The target is a TerB family tellurite resistance protein, or possibly one domain of it. Its site combines a largely nonpolar surface, formed by several helices and the loops beside them, with a few arginines. The starting binder, a 71-residue minibinder, meets it with helix 1, helix 3 and adjoining loops. All structures and changes in binding described here are computed predictions, not experimental observations.

Target sequence: MGARRAALLTMAKMALVDGTVSDDERAMLTPLLTRGETVEALIEEASGLKLADLVSRLDRYADRFFVALRAATMAKVDAHLDAREEALYAELVEALEILPADRDLIEQSVSALDAIDPPPMHPRIAQLFQSSSFT

Starting binder: SNYSDYNMFEVELVFSFKMLAEDTPKSKEEIEKLVDKALDELEEFFKKGPSSKEIREFIKELADEFKEALD

Structure prediction before any mutation:
Amino acid sequence: MGARRAALLTMAKMALVDGTVSDDERAMLTPLLTRGETVEALIEEASGLKLADLVSRLDRYADRFFVALRAATMAKVDAHLDAREEALYAELVEALEILPADRDLIEQSVSALDAIDPPPMHPRIAQLFQSSSFT
Amino acid sequence: SNYSDYNMFEVELVFSFKMLAEDTPKSKEEIEKLVDKALDELEEFFKKGPSSKEIREFIKELADEFKEALD
Repeated sequence: MGARRAALLTMAKMALVDGTVSDDERAMLTPLLTRGETVEALIEEASGLKLADLVSRLDRYADRFFVALRAATMAKVDAHLDAREEALYAELVEALEILPADRDLIEQSVSALDAIDPPPMHPRIAQLFQSSSFT
Repeated sequence: SNYSDYNMFEVELVFSFKMLAEDTPKSKEEIEKLVDKALDELEEFFKKGPSSKEIREFIKELADEFKEALD
């Protein structure tokens, strides 16, 4: 399993935590899928995998950071915030070994997403994105 | 590409498109041109004052066009 697939399945696991996938979560997953892939198939595969096994495939810290950032974004767009989703996200950032300052940065970045005028990307995030497997 | 000037939605678009293009036979230069075109369209869309939900839906539409260009 490559880094792309591990990232997709991790995000799908976050989407599944409350038993339903919202339209907003589907809209965040769908752009990442090739024509041979579906959100439903991705979620079904993710349900059979342990988070630790998925995270072990993400070797680069920058990739782990962006998976955490997207997971937090998906949690924010989900209208059904509950204790299970908060617990899974907390487990994810621990398993990904996200540095405490970067966890704070993720929370700040996600809180800003509803602004009418999106803020410029934080310089730390830009640096990490340049280090990602996907750039 | 210099990412320091991108907002978070532009990062989301680039992340999505680079993940889609992982196994494509197209050259890196070809992929970059398609990404740059999509970023230009997204920048024009921002001028309409869209909500976050509308922006994500537009990125999905751009991704669908990008997937067709990869074929």

Mutations are always in the binder. Each variant is built on the running best, initially the starting binder, and compared with it.

## Variant 1: F9I/S16K

In helix 1, F9 rests against target P118, while S16 only grazes target P31, L32 and R70. F9I/S16K is predicted to diminish binding sharply. The variant cannot be placed reliably on the target, so its contacts are unknown. A long, positive lysine may be unwelcome beside target R70, but losing the ring at 9 could matter as much.

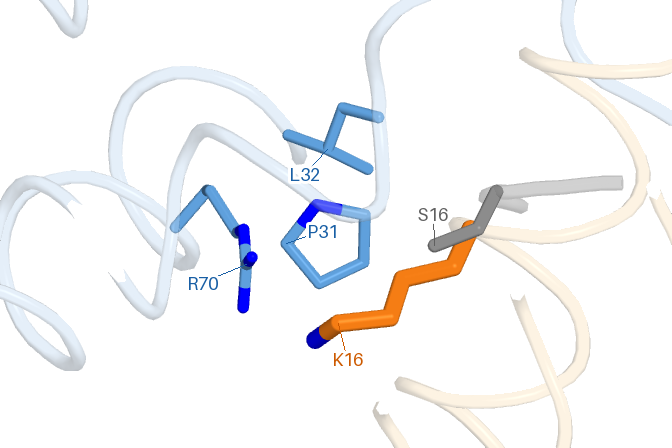
S16K near target P31, L32 and R70, with the old side chain in gray, the new one in orange and target residues in blue. Dashes in these pictures mark polar contacts in a single prediction; only those that persist from model to model count as bonds in the text.

## Variant 2: N7V/L20V

N7, in the loop before helix 1, touches target P118, and L20 in helix 1 lies against target P31, L32, L33 and T34. N7V/L20V ranks far lower, with no trustworthy binding geometry. Valine may be too short to replace the leucine, or may suit the loop poorly.

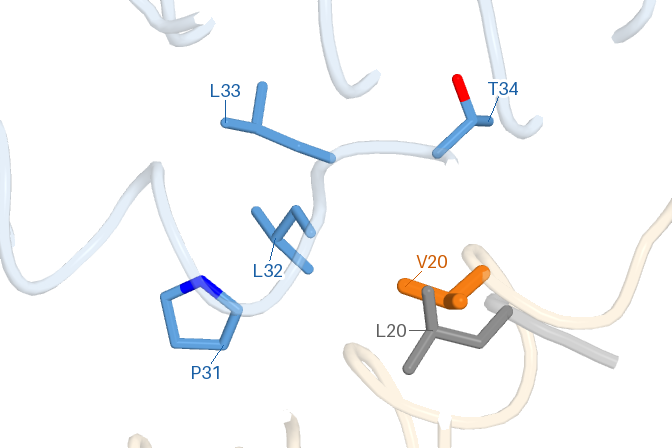
L20V with target P31, L32, L33 and T34.

## Variant 3: Y3E/F15R

Loop residue Y3 contacts target F129, Q130 and T135. F15, in helix 1, sits among target L32, F66, R70, F129 and F134. The predicted effect of Y3E/F15R is strongly negative, and the binder's placement becomes uncertain. Burying a positive charge among nonpolar residues and next to target R70 is a plausible cause, though Y3E may contribute.

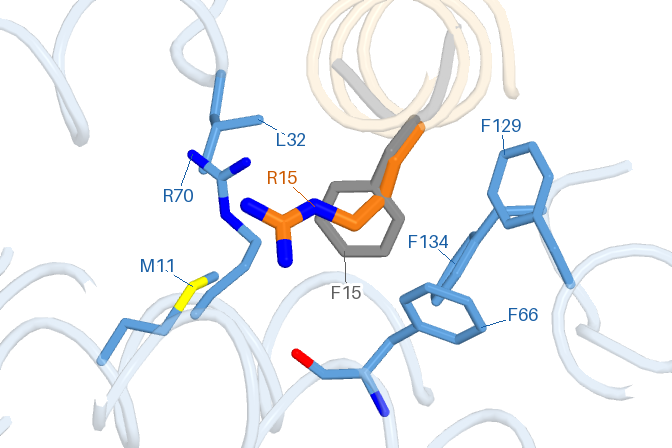
F15R, overlaid on the earlier design's pose, among target L32, F66, R70, F129 and F134.

## Variant 4: V11F/T24S

V11 in helix 1 touches target F66, M121 and F129, whereas loop residue T24 has no lasting target contact. V11F/T24S is predicted to boost binding and becomes the running best. F11 lies against target M121, A126 and F129, and S24 stays out of the interface. The ring probably fills nonpolar space that valine leaves open, although neither mutation is tested alone.

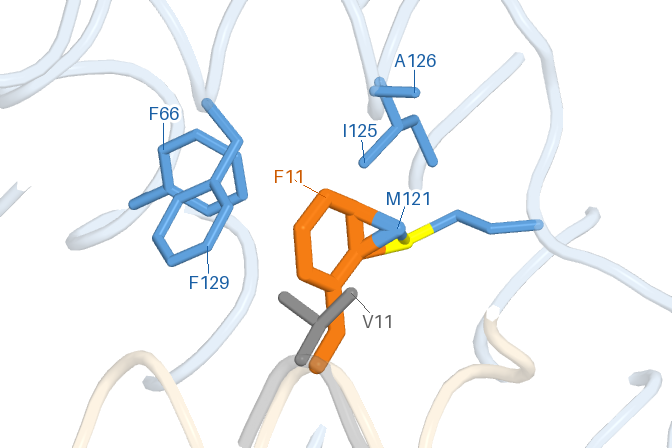
V11F with target F66, M121, I125, A126 and F129.

## Variant 5: Y3K/E12D

Y3 leans on target F129 and Q130, and E12 in helix 1 lies along target R70, forming a salt bridge. Y3K/E12D ranks about level, so the running best stays. K3 only brushes target F129, while D12 keeps the salt bridge and binder S16 gains a hydrogen bond to the same arginine. A shorter acid seems sufficient and the ring at 3 dispensable, unless opposing effects cancel.

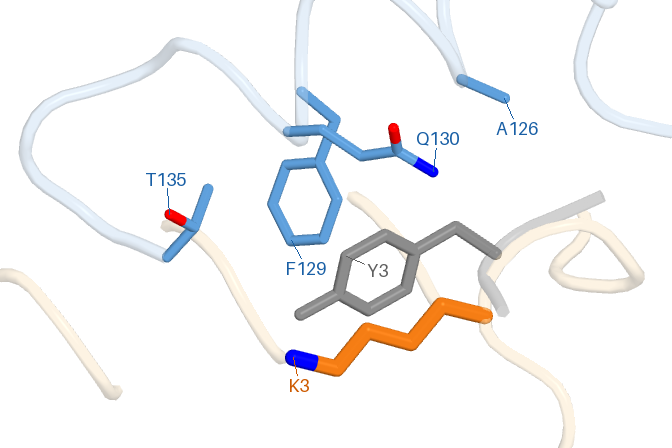
Y3K near target A126, F129, Q130 and T135.

## Variant 6: E12Q

E12Q removes the charge that pairs with target R70 while keeping the side chain's shape. Predicted binding is essentially unchanged, and the mutation is not kept. Q12 still lies against the arginine without a salt bridge, and binder R56 forms one with target D24. A neutral polar group appears adequate at 12, though the new pairing elsewhere may compensate.

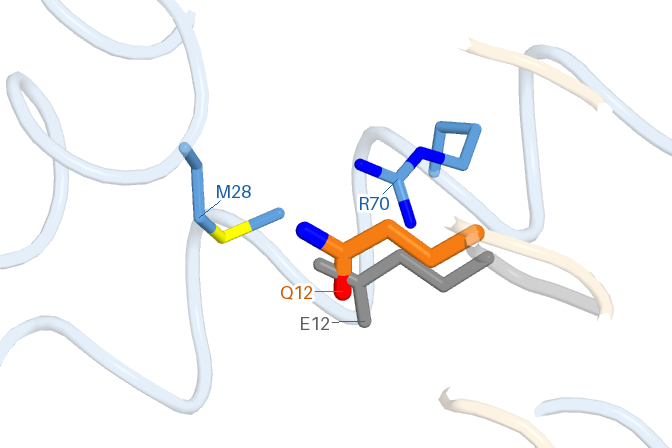
E12Q with target M28 and R70.

## Variant 7: Y3F/A63R

Y3 contacts target F129 and Q130, and A63 in helix 3 sits against target P31. Y3F/A63R ranks lower. F3 keeps the tyrosine's partners and adds target A126, and R63 still meets target P31. Elsewhere, binder M8 loses target L113 and binder L20 loses target T34. The bulky arginine may shift the binder slightly, but the contacts give no clear explanation.

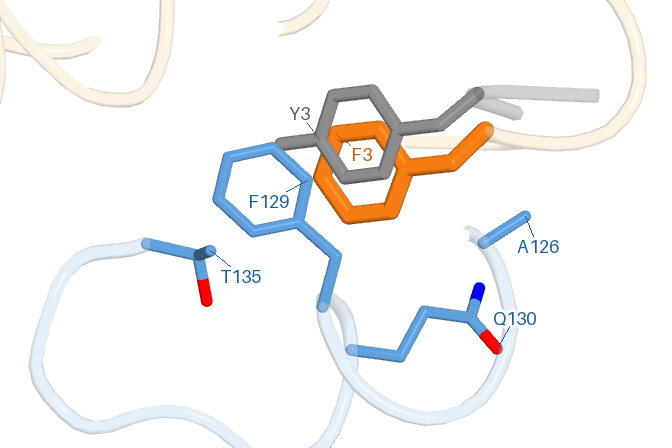
Y3F beside target A126, F129, Q130 and T135.

## Variant 8: M8I

M8, in helix 1, reaches target L69, L113 and M121. M8I has a positive predicted effect and is carried forward. I8 keeps target L113 and M121 but gives up L69, while binder Y3 gains target A126 and binder R56 gains target M28. A compact, less flexible nonpolar side chain may let the binder seat better overall.

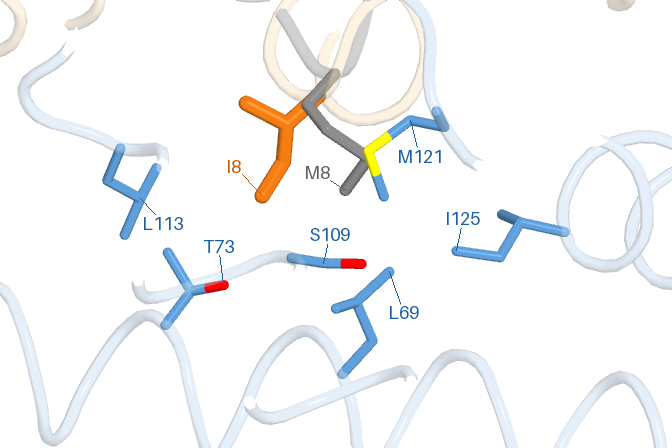
M8I among target L69, L113, M121 and I125.

## Variant 9: I8T/K67L

I8 nestles against target L113 and M121, and K67 in helix 3 hydrogen-bonds to the backbone of target T30 and L33. I8T/K67L ranks far lower and yields no dependable model of the complex. Threonine brings a hydroxyl to a greasy patch, and leucine has no amine to offer backbone carbonyls. Either could be responsible.

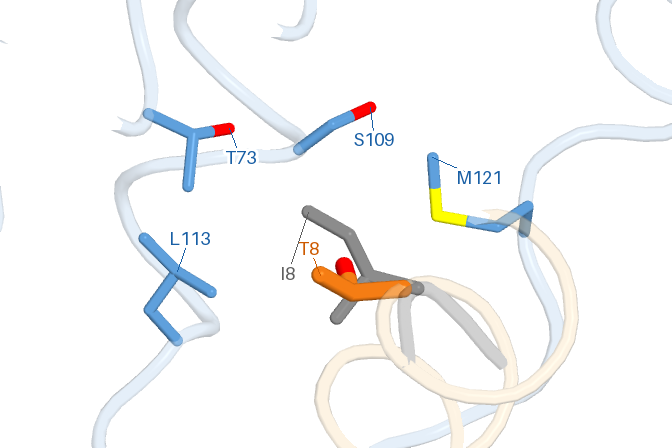
I8T, overlaid on the earlier design's pose, near target T73, S109, L113 and M121.

## Variant 10: I55K

I55, in helix 3, makes no consistent contact with the target. I55K is predicted to boost binding, giving a new running best. K55 hydrogen-bonds to the backbone of target A115 and I116, and binder I8 picks up target S109 and V110. Lysine likely helps because its long chain delivers a donor to carbonyls exposed in this target loop.

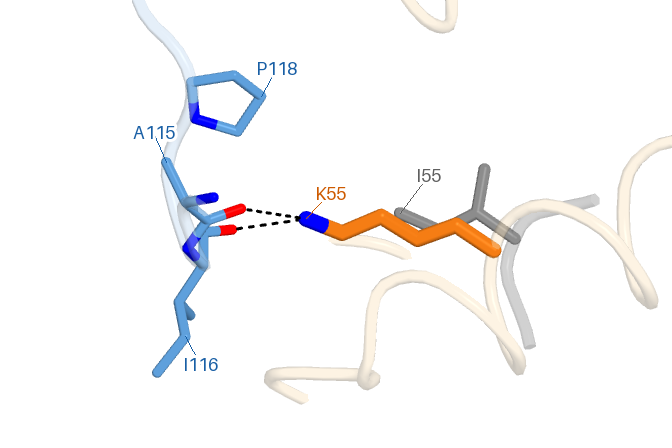
I55K beside target A115, I116 and P118.

## Variant 11: M19F/S52A

M19 in helix 1 fits among target R4, L8, M11, L32 and F134, with a backbone hydrogen bond to R4. S52 in helix 3 hydrogen-bonds to the backbone of target L113. The predicted effect of M19F/S52A is negative. F19 keeps most of these contacts but trades target M11 for A7, and A52 loses the hydrogen bond. A rigid ring may fit less well than methionine, and the missing hydroxyl may add to the cost.

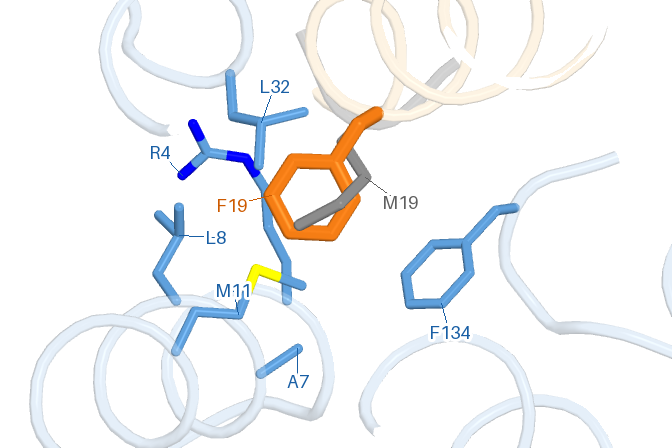
M19F among target R4, A7, L8, M11, L32 and F134.

## Variant 12: Y6F/S52Q

Loop residue Y6 makes a backbone-to-backbone hydrogen bond with target M121, and S52 bonds to the backbone of target L113. Y6F/S52Q ranks higher, and both mutations are kept. F6 preserves its backbone bond. Q52 retains serine's bond, lies against target L113 and adds a hydrogen bond to target D114. Glutamine's longer reach is the likelier explanation, though Y6F may share the credit.

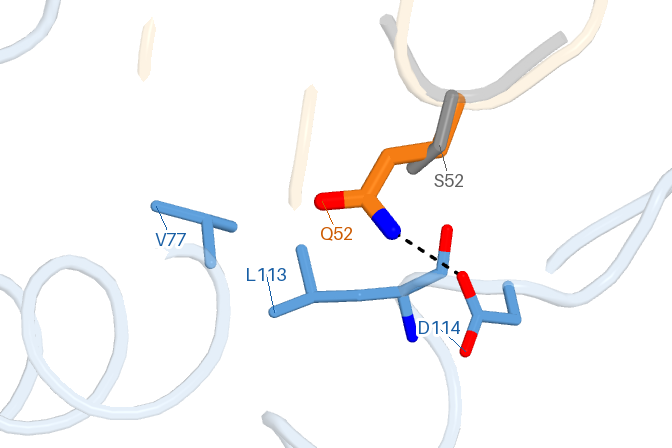
S52Q with target V77, L113 and D114.

## Variant 13: D5Y/F11L

Loop residue D5 is at the edge of target P120, and F11 is enclosed by target M121, I125, A126 and F129. D5Y/F11L is predicted to diminish binding greatly. Y5 remains peripheral, while L11 touches target F66, M121 and F129, as the original valine did, and misses I125 and A126. This suggests that the pocket favors a phenyl ring, although D5Y cannot be ruled out.

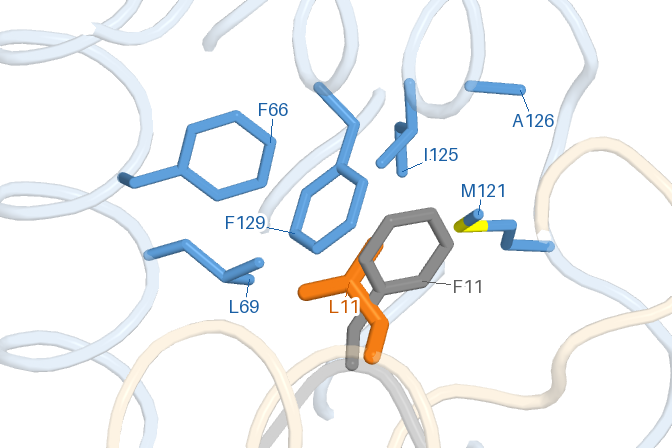
F11L among target F66, M121, I125, A126 and F129.

## Variant 14: K18R/Q52L

K18 in helix 1 lies on target F134 and hydrogen-bonds to the backbone of target T135. Q52 bonds to target L113 and D114. K18R/Q52L ranks lower. R18 touches both of lysine's partners without the hydrogen bond, and L52 makes only glancing contact. Lost polar interactions at either position could account for the drop.

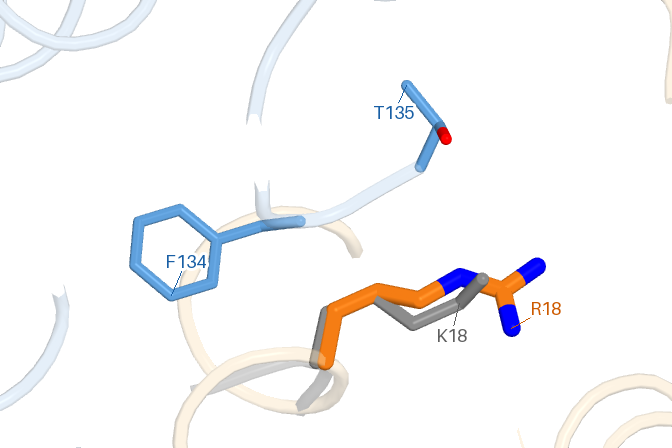
K18R next to target F134 and T135.

## Variant 15: F11W/K18M

F11 occupies the pocket of target M121, I125, A126 and F129, and K18 engages target F134 and T135. For F11W/K18M, the predicted effect is negative. W11 keeps the same partners, but binder Y3 loses target A126 and Q130, and binder F15 loses target F129. M18 touches target F129 and F134 without bonding to T135. Tryptophan may crowd its neighbors, or the lysine's amine may be missed.

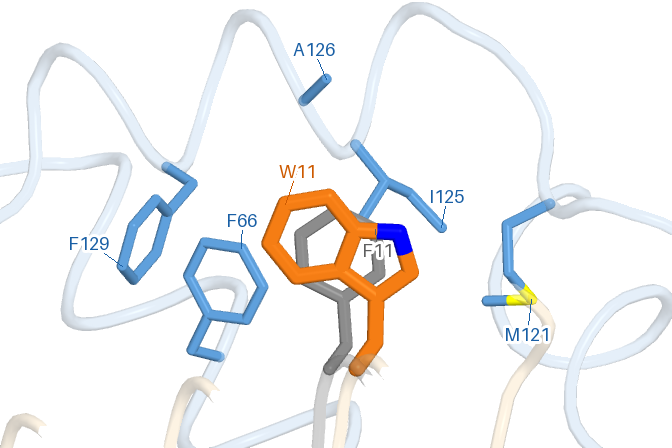
F11W with target F66, M121, I125, A126 and F129.

## Variant 16: M19W

M19 contacts target R4, L8, M11 and F134. On its own, M19W is predicted to diminish binding substantially. W19 gains target A7 and L32, including a hydrogen bond to the L32 backbone, but loses target M11, as phenylalanine did. Farther along the helix, binder E12 loses its hold on target R70. The large ring probably displaces helix 1, which suggests that this pocket prefers a slim, flexible chain.

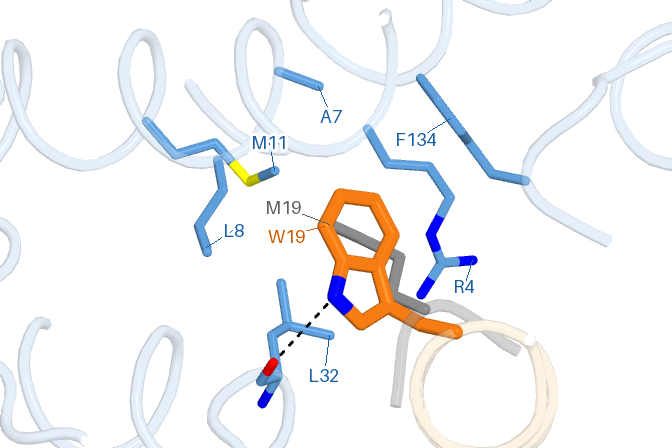
M19W among target R4, A7, L8, M11, L32 and F134.

## Variant 17: N7R

N7R lengthens and charges the loop residue that rests on target P118. The variant ranks far lower, and no reliable bound arrangement emerges. With valine also appearing in a far lower variant, asparagine may suit the shape of this loop or the space beside the target's prolines, but there are no contacts to confirm it.

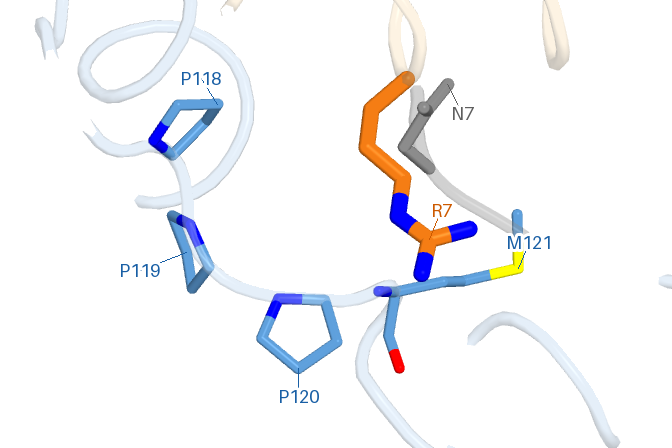
N7R near target P118, P119, P120 and M121.

## Variant 18: P50A/E68F

Loop residue P50 has no persistent target contact, and E68 in helix 3 forms a salt bridge with target R35. P50A/E68F is predicted to boost binding and becomes the running best. A50 skims target I116, and F68 lies against target R35, which binder K67 now also touches. Binder S16 gains a hydrogen bond to target R70, while Q52 loses its bond to target L113. An aromatic face against arginine may outweigh an exposed salt bridge, though removing the proline could also help.

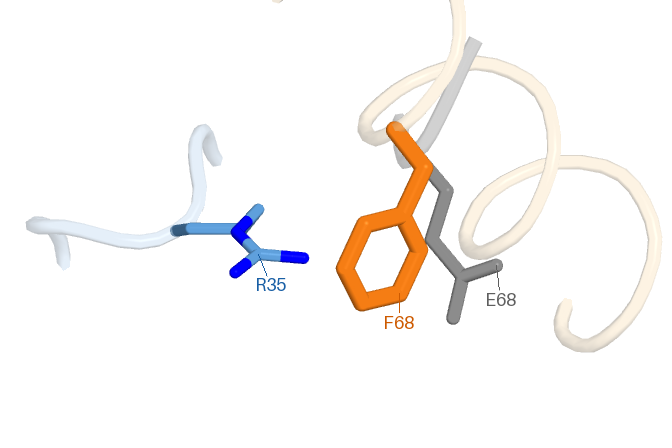
E68F beside target R35.

## Variant 19: E12A

E12A trims to a methyl group the side chain that lies along target R70 and pairs with its charge. The predicted effect is strongly negative. A12 scarcely reaches the arginine, and binder S16 loses its hydrogen bond to it as well. Since aspartate and glutamine were tolerated in earlier designs, the need is probably for a polar side chain long enough to engage target R70, whether charged or not.

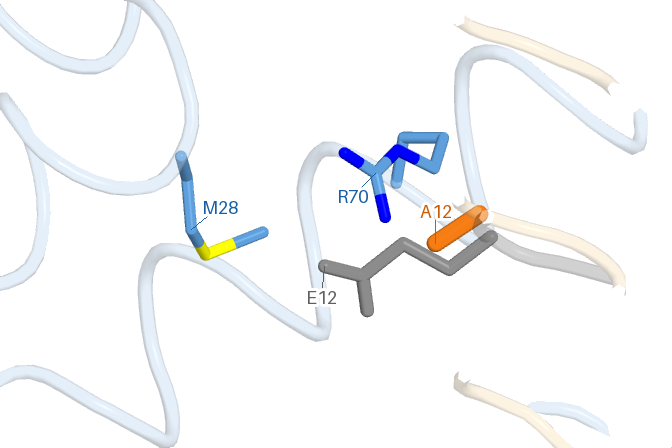
E12A with target M28 and R70.

## The overall best design

Variant 18 is the overall best, carrying Y6F/M8I/V11F/T24S/P50A/S52Q/I55K/E68F. It ranks far higher than the starting binder, and its interface is predicted with confidence.

Final binder: SNYSDFNIFEFELVFSFKMLAEDSPKSKEEIEKLVDKALDELEEFFKKGASQKEKREFIKELADEFKFALD

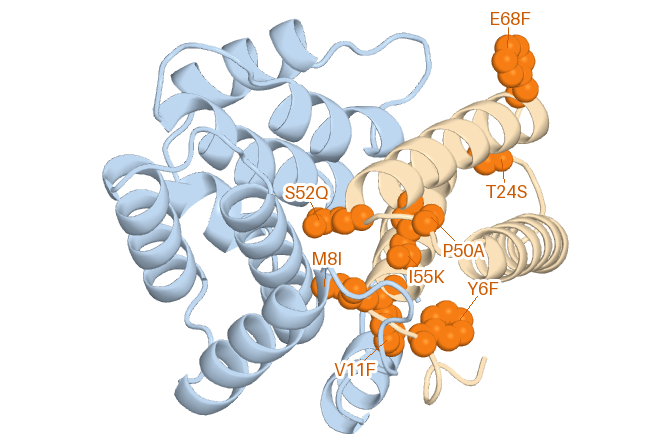
The final complex, with the target in pale blue, the binder in pale orange and side chains that differ from the start as orange spheres.

## What this target wants

The predictions favor a closely fitted nonpolar face on helix 1. Isoleucine at 8 meets target L113 and M121, phenylalanine at 11 fills the space by target I125, A126 and F129, and methionine at 19 reaches target L8, M11 and F134. F9, F15 and L20 complete this face, although their replacements are tested only alongside other mutations.

Around it, the predictions favor a polar side chain at 12 for target R70, asparagine at 7, and hydrogen-bond donors that reach the target's backbone, most clearly lysine at 55. Support for lysines at 18 and 67, glutamine at 52 near target D114, and phenylalanine at 68 against target R35 comes from paired mutations and is less certain.

The clearest things to avoid, by these predictions, are tryptophan at 19, arginine at 7 and alanine at 12. Paired mutations also caution against a charge at 15, leucine or tryptophan at 11, and nonpolar replacements for the hydrogen-bond donors at 18, 52 and 67.